# Fitting a Minibinder to a DUF551 Protein

A phenylalanine sits in a loop of our target, a DUF551 domain-containing protein, with a methionine beside it and lysines nearby. Facing this mix of oily and charged side chains is a 63-residue minibinder.

Target: MENRWIPVSEKMPEERDSMFAKFKGTSKWKEAMFEKISKDVLVTILFKQSLFVQSAHTVDGKWKNDLLKLGGKVVAWMPLPEPYKEK

Starting binder: SNEPFRPFENADEVVAELKRRLGGSAFTQDEYADAMMDVIEDAEEEGVKLTKEQFVERTMAKL

Modelled complex:
């Protein structure tokens, strides 16, 4: 099993239909709704010449994370590990 | 929490919690989506912001 960073230039995370995609084109469609969403992933964000690791996801092909509003840029991602399980 | 709950981005989390509380997959994805949409519209009409717990409880009541 390999965990490695995937550059965003190589591949974006897979997206699935949101639960609310069926409302597109109807009177119930809200401005905040979207058609497709990815699972949460680990991201490397370049911000002010530094690299940070955070979680994020995509919505309709665009990254969502608060640092992006401040000029940050997602440069790589990888799948989140499974949760810790006690034995 | 201190942050407003965002149901459109967290719908899977809500469904997972509903399934946990209701003891399984008793409803379709469409039924969950309709119930959540009703709660969203009710909250907008009331002018209130819901916590995650309040959103889950109200959605359960719609199912």
């Amino acid at each position: 099993m390999e965990n490695r960073w995937i550059p965003v230039s190589e591949k974006m995370p897979e997206e699935r239909d949101s639960m609310f995609a069926k409302f597109k084109g109807t009177s119930k469609w809200k401005e905040a709704m979207f058609e497709k969403i990815s699972k949460d992933v680990l991201v490397t964000i370049l911000f002010k010449q530094s690299l940070f690791v955070q979680s994020a996801h995509t919505v309709d092909g665009k990254w969502k994370n608060d640092l992006l509003k401040l000029g940050g840029k997602v440069v790589a991602w990888m799948p989140l590990p499974e949760p810790y399980k006690e034995k | 929490s201190n942050e407003p709950f965002r149901p459109f981005e967290n719908a899977d989390e809500v469904v997972a919690e509903l399934k946990r509380r209701l003891g399984g997959s008793a409803f379709t994805q469409d039924e969950y989506a309709d119930a959540m949409m009703d709660v969203i519209e009710d909250a907008e009409e009331e002018g209130v912001k819901l916590t995650k717990e309040q959103f889950v409880e109200r959605t359960m009541a719609k199912l």

That loop residue is the target's Phe20, and the binder's first two helices both reach it. In each round, a script makes swaps in the incumbent, the best design so far. Every structure and outcome here is computed rather than measured.

## Round 1

Problem: In binder helix 2, Met37 rests against target Phe23, Lys28, Lys30 and Met33, while Glu44 forms a salt bridge with Lys30. Is M37E with E44Y a gain, a loss or neutral for binding?

Solution: A predicted loss. The variant cannot be placed reliably on the target. Charging an oily contact and removing a salt bridge could each contribute.

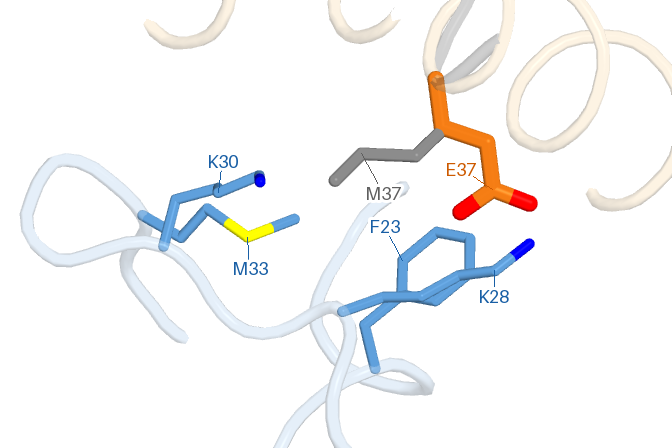
M37E overlaid on the earlier pose near target Phe23, Lys28, Lys30 and Met33, with the old side chain gray, the new one orange and target residues blue. Here and below, any dashes link polar atoms that lie close in one sampled model; some don't hold up in repeat predictions, and the text doesn't count them.

## Round 2

Problem: Binder Phe8, in helix 1, nestles among target Phe20, Lys30, Ala32, Met33 and Phe34, and binder Met37 covers the Phe23 patch. What do F8W and M37F do to binding?

Solution: Little, in the prediction, so the incumbent stays. Both new rings keep their predecessors' partners, suggesting that these patches accept larger hydrophobic groups without an evident reward.

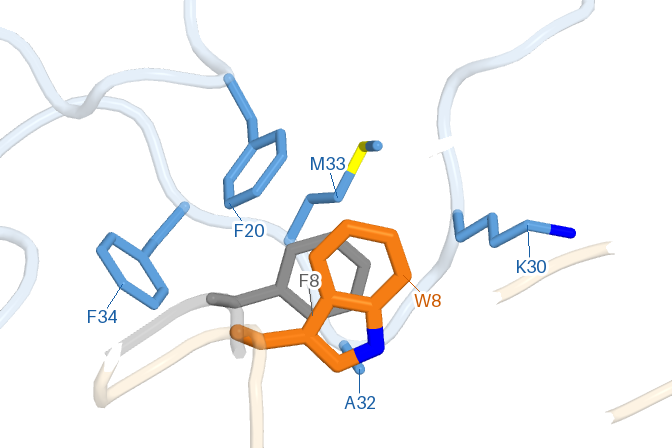
F8W among target Phe20, Lys30, Ala32, Met33 and Phe34.

## Round 3

Problem: Binder Glu9, in helix 1, leans on target Phe34, and binder Ala33, in helix 2, meets target Met19. Do E9R and A33R favor binding or disfavor it?

Solution: They are predicted to disfavor it strongly. No dependable bound arrangement emerges. Arginine may be too bulky at position 33, or unwelcome near the target's lysines at position 9.

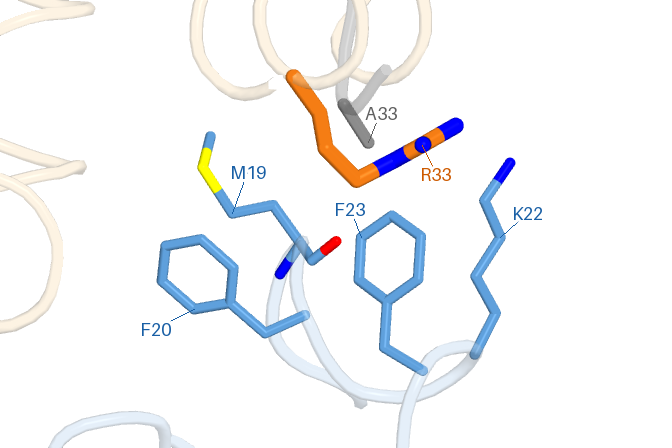
A33R beside target Met19, Phe20, Lys22 and Phe23.

## Round 4

Problem: Binder Asp30, in helix 2, holds target Lys22 through a salt bridge and a backbone hydrogen bond, while binder Ala33 touches target Met19. How would you label D30E with A33F: gain, loss or neutral?

Solution: Loss, as modelled, with the docking left uncertain. The longer acid might misplace its charge, or the ring might crowd the target's loop.

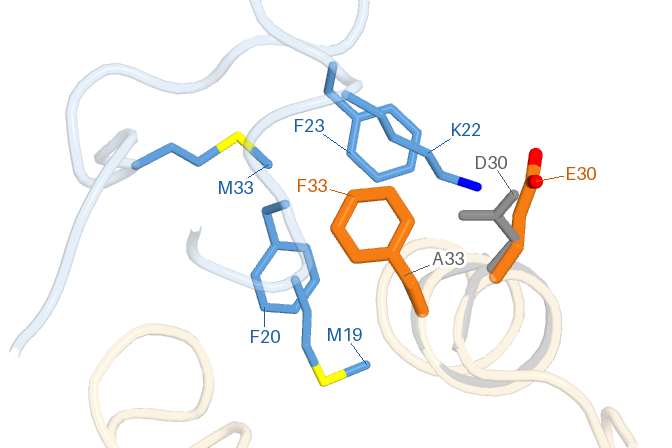
A33F and D30E overlaid on the earlier pose near target Met19, Phe20, Lys22 and Phe23.

## Round 5

Problem: Binder Phe8 occupies the patch around target Phe20. Binder Ala33 contacts target Met19, which its helix neighbor Tyr32 only grazes, and Ala26, in a binder loop, has no steady partner. How do F8D, A26G, Y32F and A33F affect binding?

Solution: They impair predicted binding, and the new contacts are unresolved. Putting an acid in a hydrophobic patch is a plausible cause, though the other swaps may share the blame.

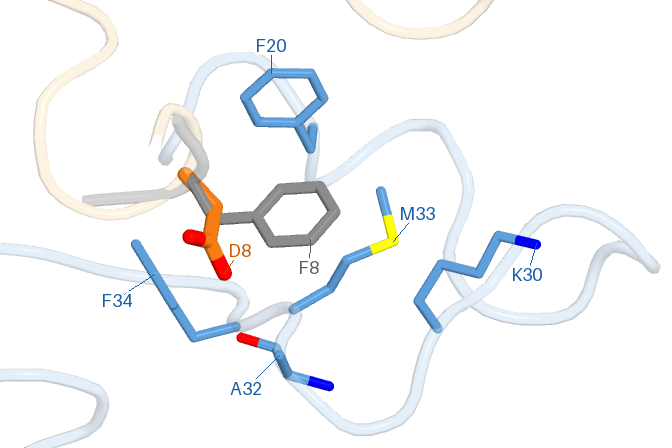
F8D overlaid on the earlier pose near target Phe20, Ala32, Met33 and Phe34.

## Round 6

Problem: Binder Phe8 again starts against target Phe20, with binder Tyr32 and Ala33 by target Met19. Do F8Y, Y32W and A33E help binding or hinder it?

Solution: They hinder it, by the computation. Without a trustworthy pose we can only infer why, but glutamate at position 33 would press a charge against nonpolar Met19.

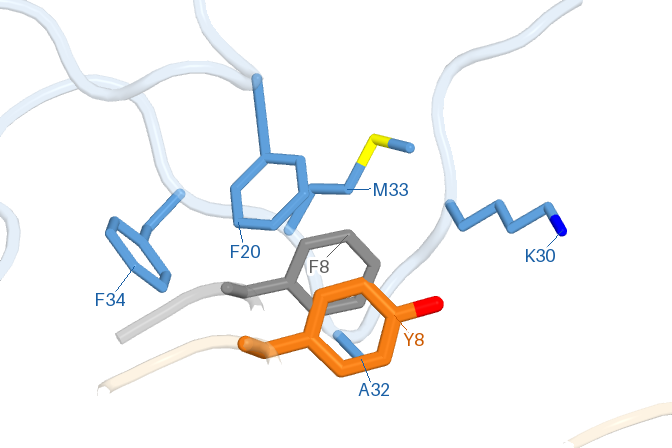
F8Y among target Phe20, Lys30, Ala32, Met33 and Phe34.

## Round 7

Problem: In binder helix 1, Glu9 touches target Phe34 and Ala11 meets target Met19 and Phe20. In helix 2, Asp30 pairs with target Lys22 and Glu41 brushes target Lys28 and Lys30. Are E9N, A11M, D30K and E41Y together a gain, a loss or neutral?

Solution: A large predicted loss. The binder finds no convincing placement. One suspect is D30K, which would turn attraction to Lys22 into repulsion.

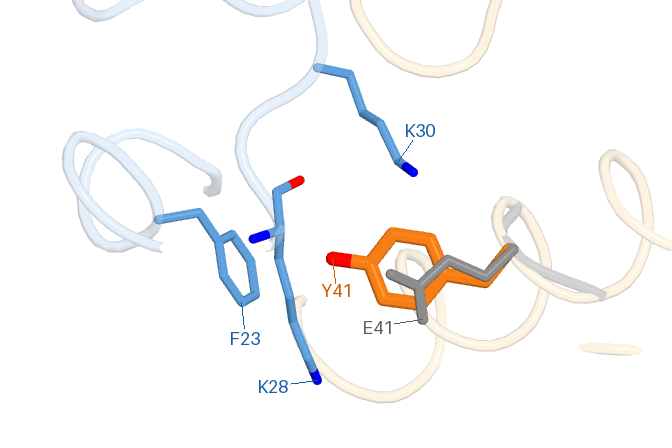
E41Y overlaid on the earlier pose near target Phe23, Lys28 and Lys30.

## Round 8

Problem: Binder Ala11 tucks against target Met19 and Phe20. Binder Glu41 skims target Lys28 and Lys30, and binder Glu44 pairs with the latter. What happens to binding with A11L, E41D and E44F?

Solution: It is expected to weaken. The bound geometry is unclear, but leucine may overfill alanine's space, and phenylalanine cannot replace a salt bridge.

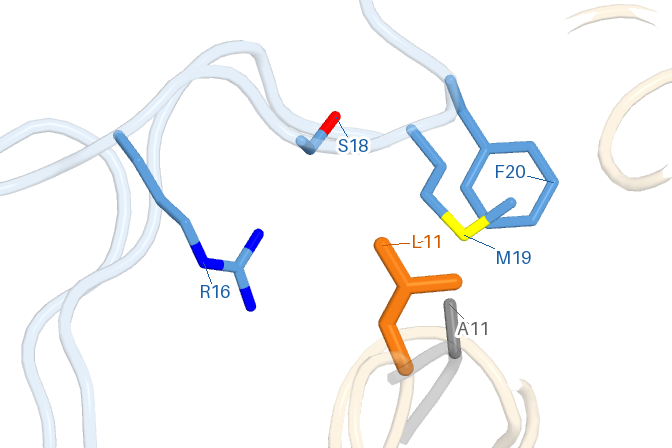
A11L overlaid on the earlier pose near target Arg16, Ser18, Met19 and Phe20.

## Round 9

Problem: Along binder helix 2, Tyr32 grazes target Met19, Ala33 sits against it, and Met36 spans target Met19 and Phe20. Do Y32L, A33P and M36F favor binding or disfavor it?

Solution: They disfavor it in the model, which offers no reliable contacts. Proline lacks the backbone hydrogen that a helix relies on, so it may distort this stretch.

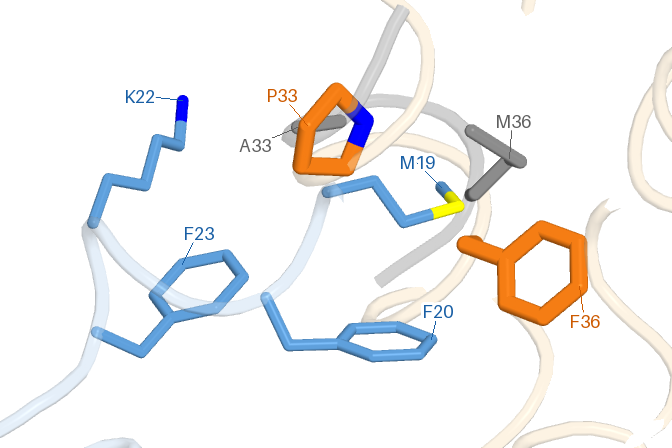
A33P and M36F beside target Met19, Phe20, Lys22 and Phe23.

## Round 10

Problem: Binder Ala11 faces target Met19 and Phe20, and binder Met37 lies across the target's Phe23 patch. Which label fits A11L with M37Q: gain, loss or neutral?

Solution: Loss is the prediction, so the starting design remains the incumbent. The variant's position is uncertain. Crowding at 11 and added polarity at 37 are both reasonable explanations.

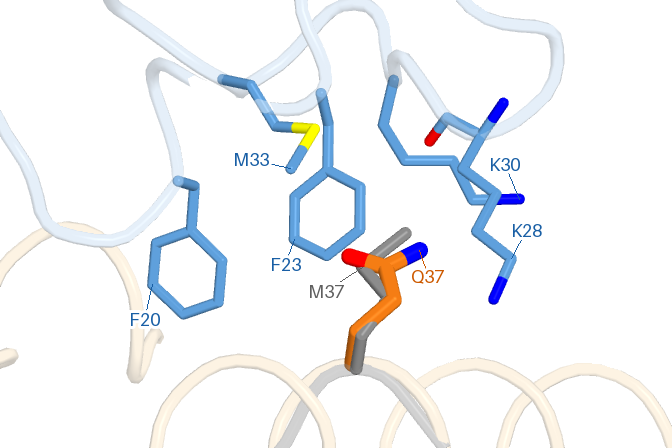
M37Q overlaid on the earlier pose near target Phe20, Phe23, Lys28, Lys30 and Met33.

## Round 11

Problem: Binder Glu9 rests on target Phe34, while Gln29, in binder helix 2, only just reaches target Met19. Briefly, what do E9D and Q29R do to binding?

Solution: They greatly improve predicted binding, and both carry forward. Asp9 keeps Phe34 and settles against target His57 and Lys64, making a hydrogen bond and a salt bridge, respectively. Arg29 lies along Met19 and hydrogen-bonds to the backbone of target Asp17 and Ser18.

Elsewhere, binder Met37 and Ile40 pick up target Phe20 and binder Asp38 pairs with target Lys28, though binder Val15 leaves Met19. The new polar anchors probably steady the whole interface, but their contributions cannot be separated.

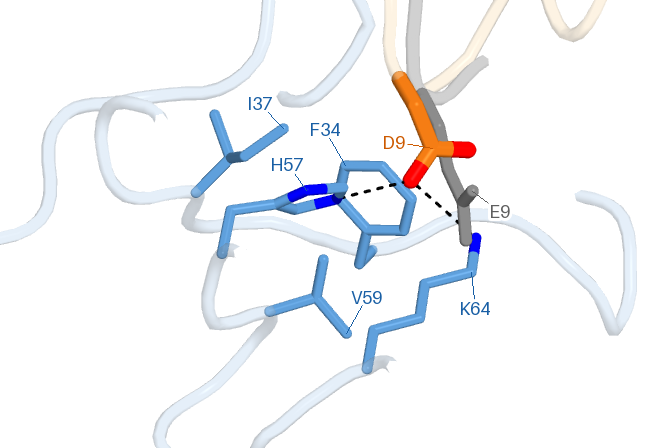
E9D beside target Phe34, Ile37, His57, Val59 and Lys64.

## Round 12

Problem: Binder Phe8 now touches target Phe20, Ala32, Met33 and Phe34, while Lys49, in a binder loop, makes no lasting contact. Do F8Y and K49S favor binding or disfavor it?

Solution: They disfavor it, as computed, and the incumbent stays. Tyr8 keeps the same partners and Ser49 gains none. Binder Met37 loses target Phe20, but the contacts do not clearly implicate either swap.

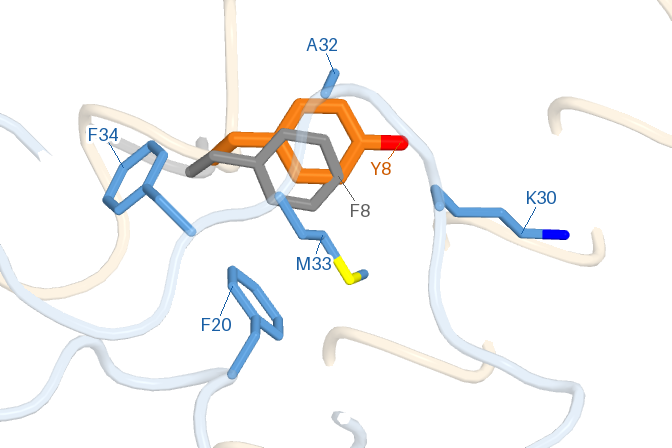
F8Y beside target Phe20, Ala32, Met33 and Phe34.

## Round 13

Problem: Binder Phe8 holds the same patch, binder Tyr32 now has no steady partner, and binder Met37 touches target Phe20, Phe23, Lys28, Lys30 and Met33. Is the F8Y, Y32W and M37L variant a gain, a loss or neutral?

Solution: A predicted gain, and the new incumbent. Tyr8 retains its contacts, Trp32 brushes target Met19, and Leu37 keeps Phe23, Lys28 and Met33. Binder Val15 returns to Met19. Binder Glu41 shifts from Lys28 to Lys30, taking over Glu44's salt bridge, while binder Asp38 loses its bridge to Lys28.

F8Y and Y32W also appear in round 6's loss, so their company seems to matter. Leucine may seat helix 2 better, though it is never tested alone.

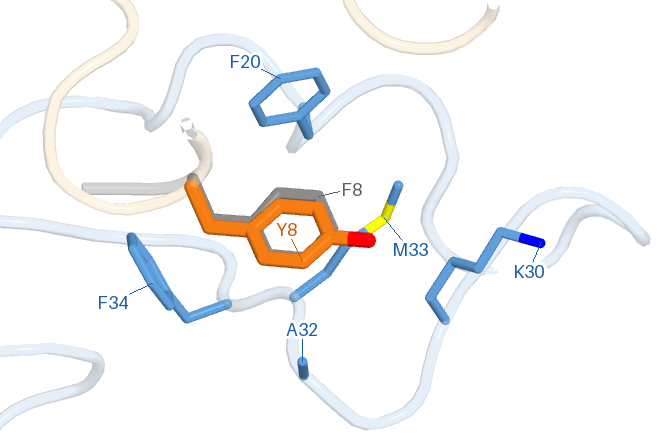
F8Y with target Phe20, Lys30, Ala32, Met33 and Phe34.

## Round 14

Problem: In binder helix 1, Ala11 meets target Met19 and Phe20, and Asp12 forms a salt bridge with target Arg16. Binder Leu37 covers target Phe23, Lys28 and Met33. How does binding respond to A11F, D12S and L37E?

Solution: It falls sharply in the prediction, with no credible pose. Possible causes are crowding at 11, the missing charge at 12 and an acid on the oily patch at 37.

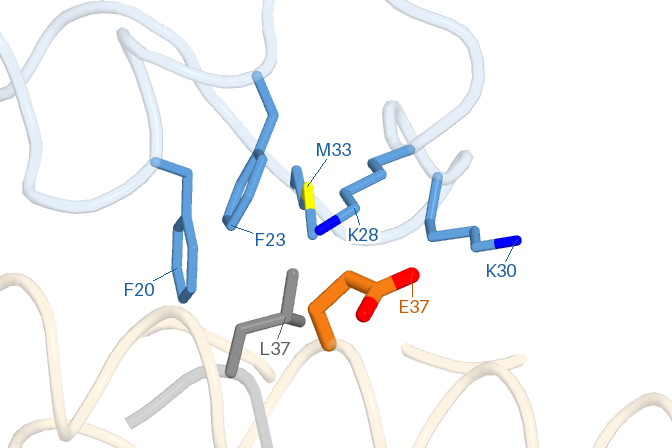
L37E beside target Phe20, Phe23, Lys28, Lys30 and Met33.

## Round 15

Problem: The binder's loop residues Glu3, Pro4 and Lys49 make no steady target contact, nor does Asn10 in helix 1. Do E3Y, P4A, N10Q and K49S favor binding or disfavor it?

Solution: They favor it in the model, and all join the incumbent. None of the new residues engages the target steadily, so contacts do not explain the gain. An effect on the binder's own shape is possible.

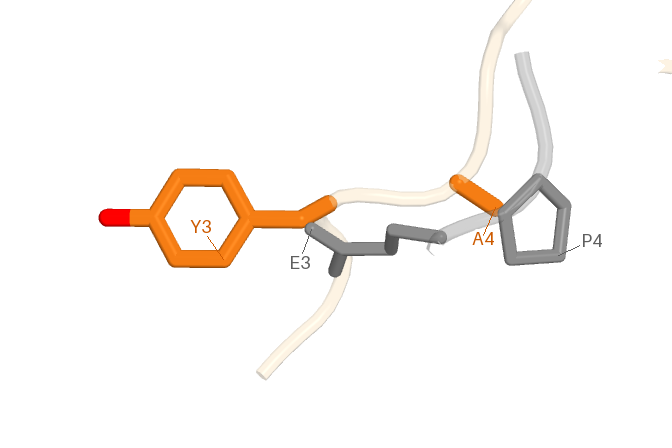
E3Y and P4A, with the earlier binder overlaid on the variant's pose and no target residue near enough to draw.

## Round 16

Problem: Binder Tyr8 touches target Phe20, Ala32, Met33 and Phe34, and binder Asp9 engages target Phe34, His57 and Lys64. Would you label Y8H with D9E a gain, a loss or neutral?

Solution: A large computed loss, so neither swap is kept. His8 loses Phe34. Glu9 retains Phe34, the hydrogen bond and the salt bridge, but no longer nestles against His57 and Lys64. A smaller, more polar ring and a longer acid may together loosen the fit.

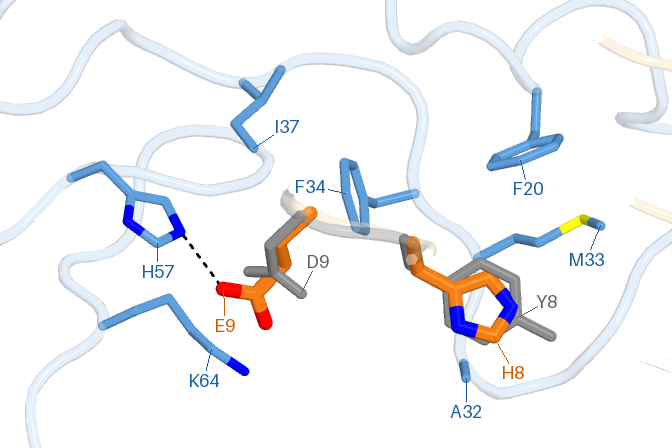
D9E and Y8H near target Phe20, Met33, Phe34, His57 and Lys64.

## What this target wants

The best design is the incumbent from round 15, carrying E3Y, P4A, F8Y, E9D, N10Q, Q29R, Y32W, M37L and K49S. It is predicted to bind far better than the start, and its interface is modelled with confidence.

Final binder: SNYAFRPYDQADEVVAELKRRLGGSAFTRDEWADAMLDVIEDAEEEGVSLTKEQFVERTMAKL

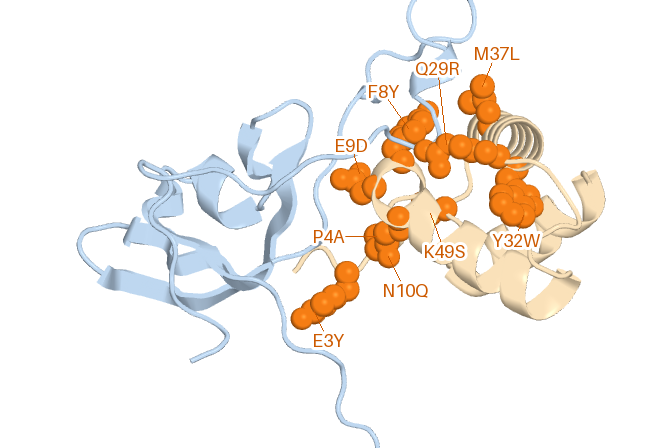
The whole final complex, with the target pale blue, the binder pale orange and side chains that differ from the start as orange spheres.

The predictions favor a hydrophobic center. Binder position 8 suits a large aromatic ring against target Phe20 and Phe34, and position 37 suits a nonpolar side chain such as leucine against target Phe23 and Met33. Binder Ala11, Val15, Ala33, Met36 and Ile40 together cover target Met19 and Phe20.

Around that center, they favor well-placed polar partners. The largest modelled gain combines a short acid at binder position 9, meeting target His57 and Lys64, with arginine at 29, reaching the target's loop backbone. Binder Asp12 pairs with target Arg16, binder Asp30 and Asp34 with target Lys22, binder Glu41 with target Lys30, and binder Arg6 with target Asp66.

The predictions go against variants that replace the small alanines at 11 or 33, put glutamate or glutamine at 37, place aspartate or histidine at 8, or reverse the charge at 9 or 30. Every round combines swaps, so these are patterns across variants, and the cost of any single swap remains an inference.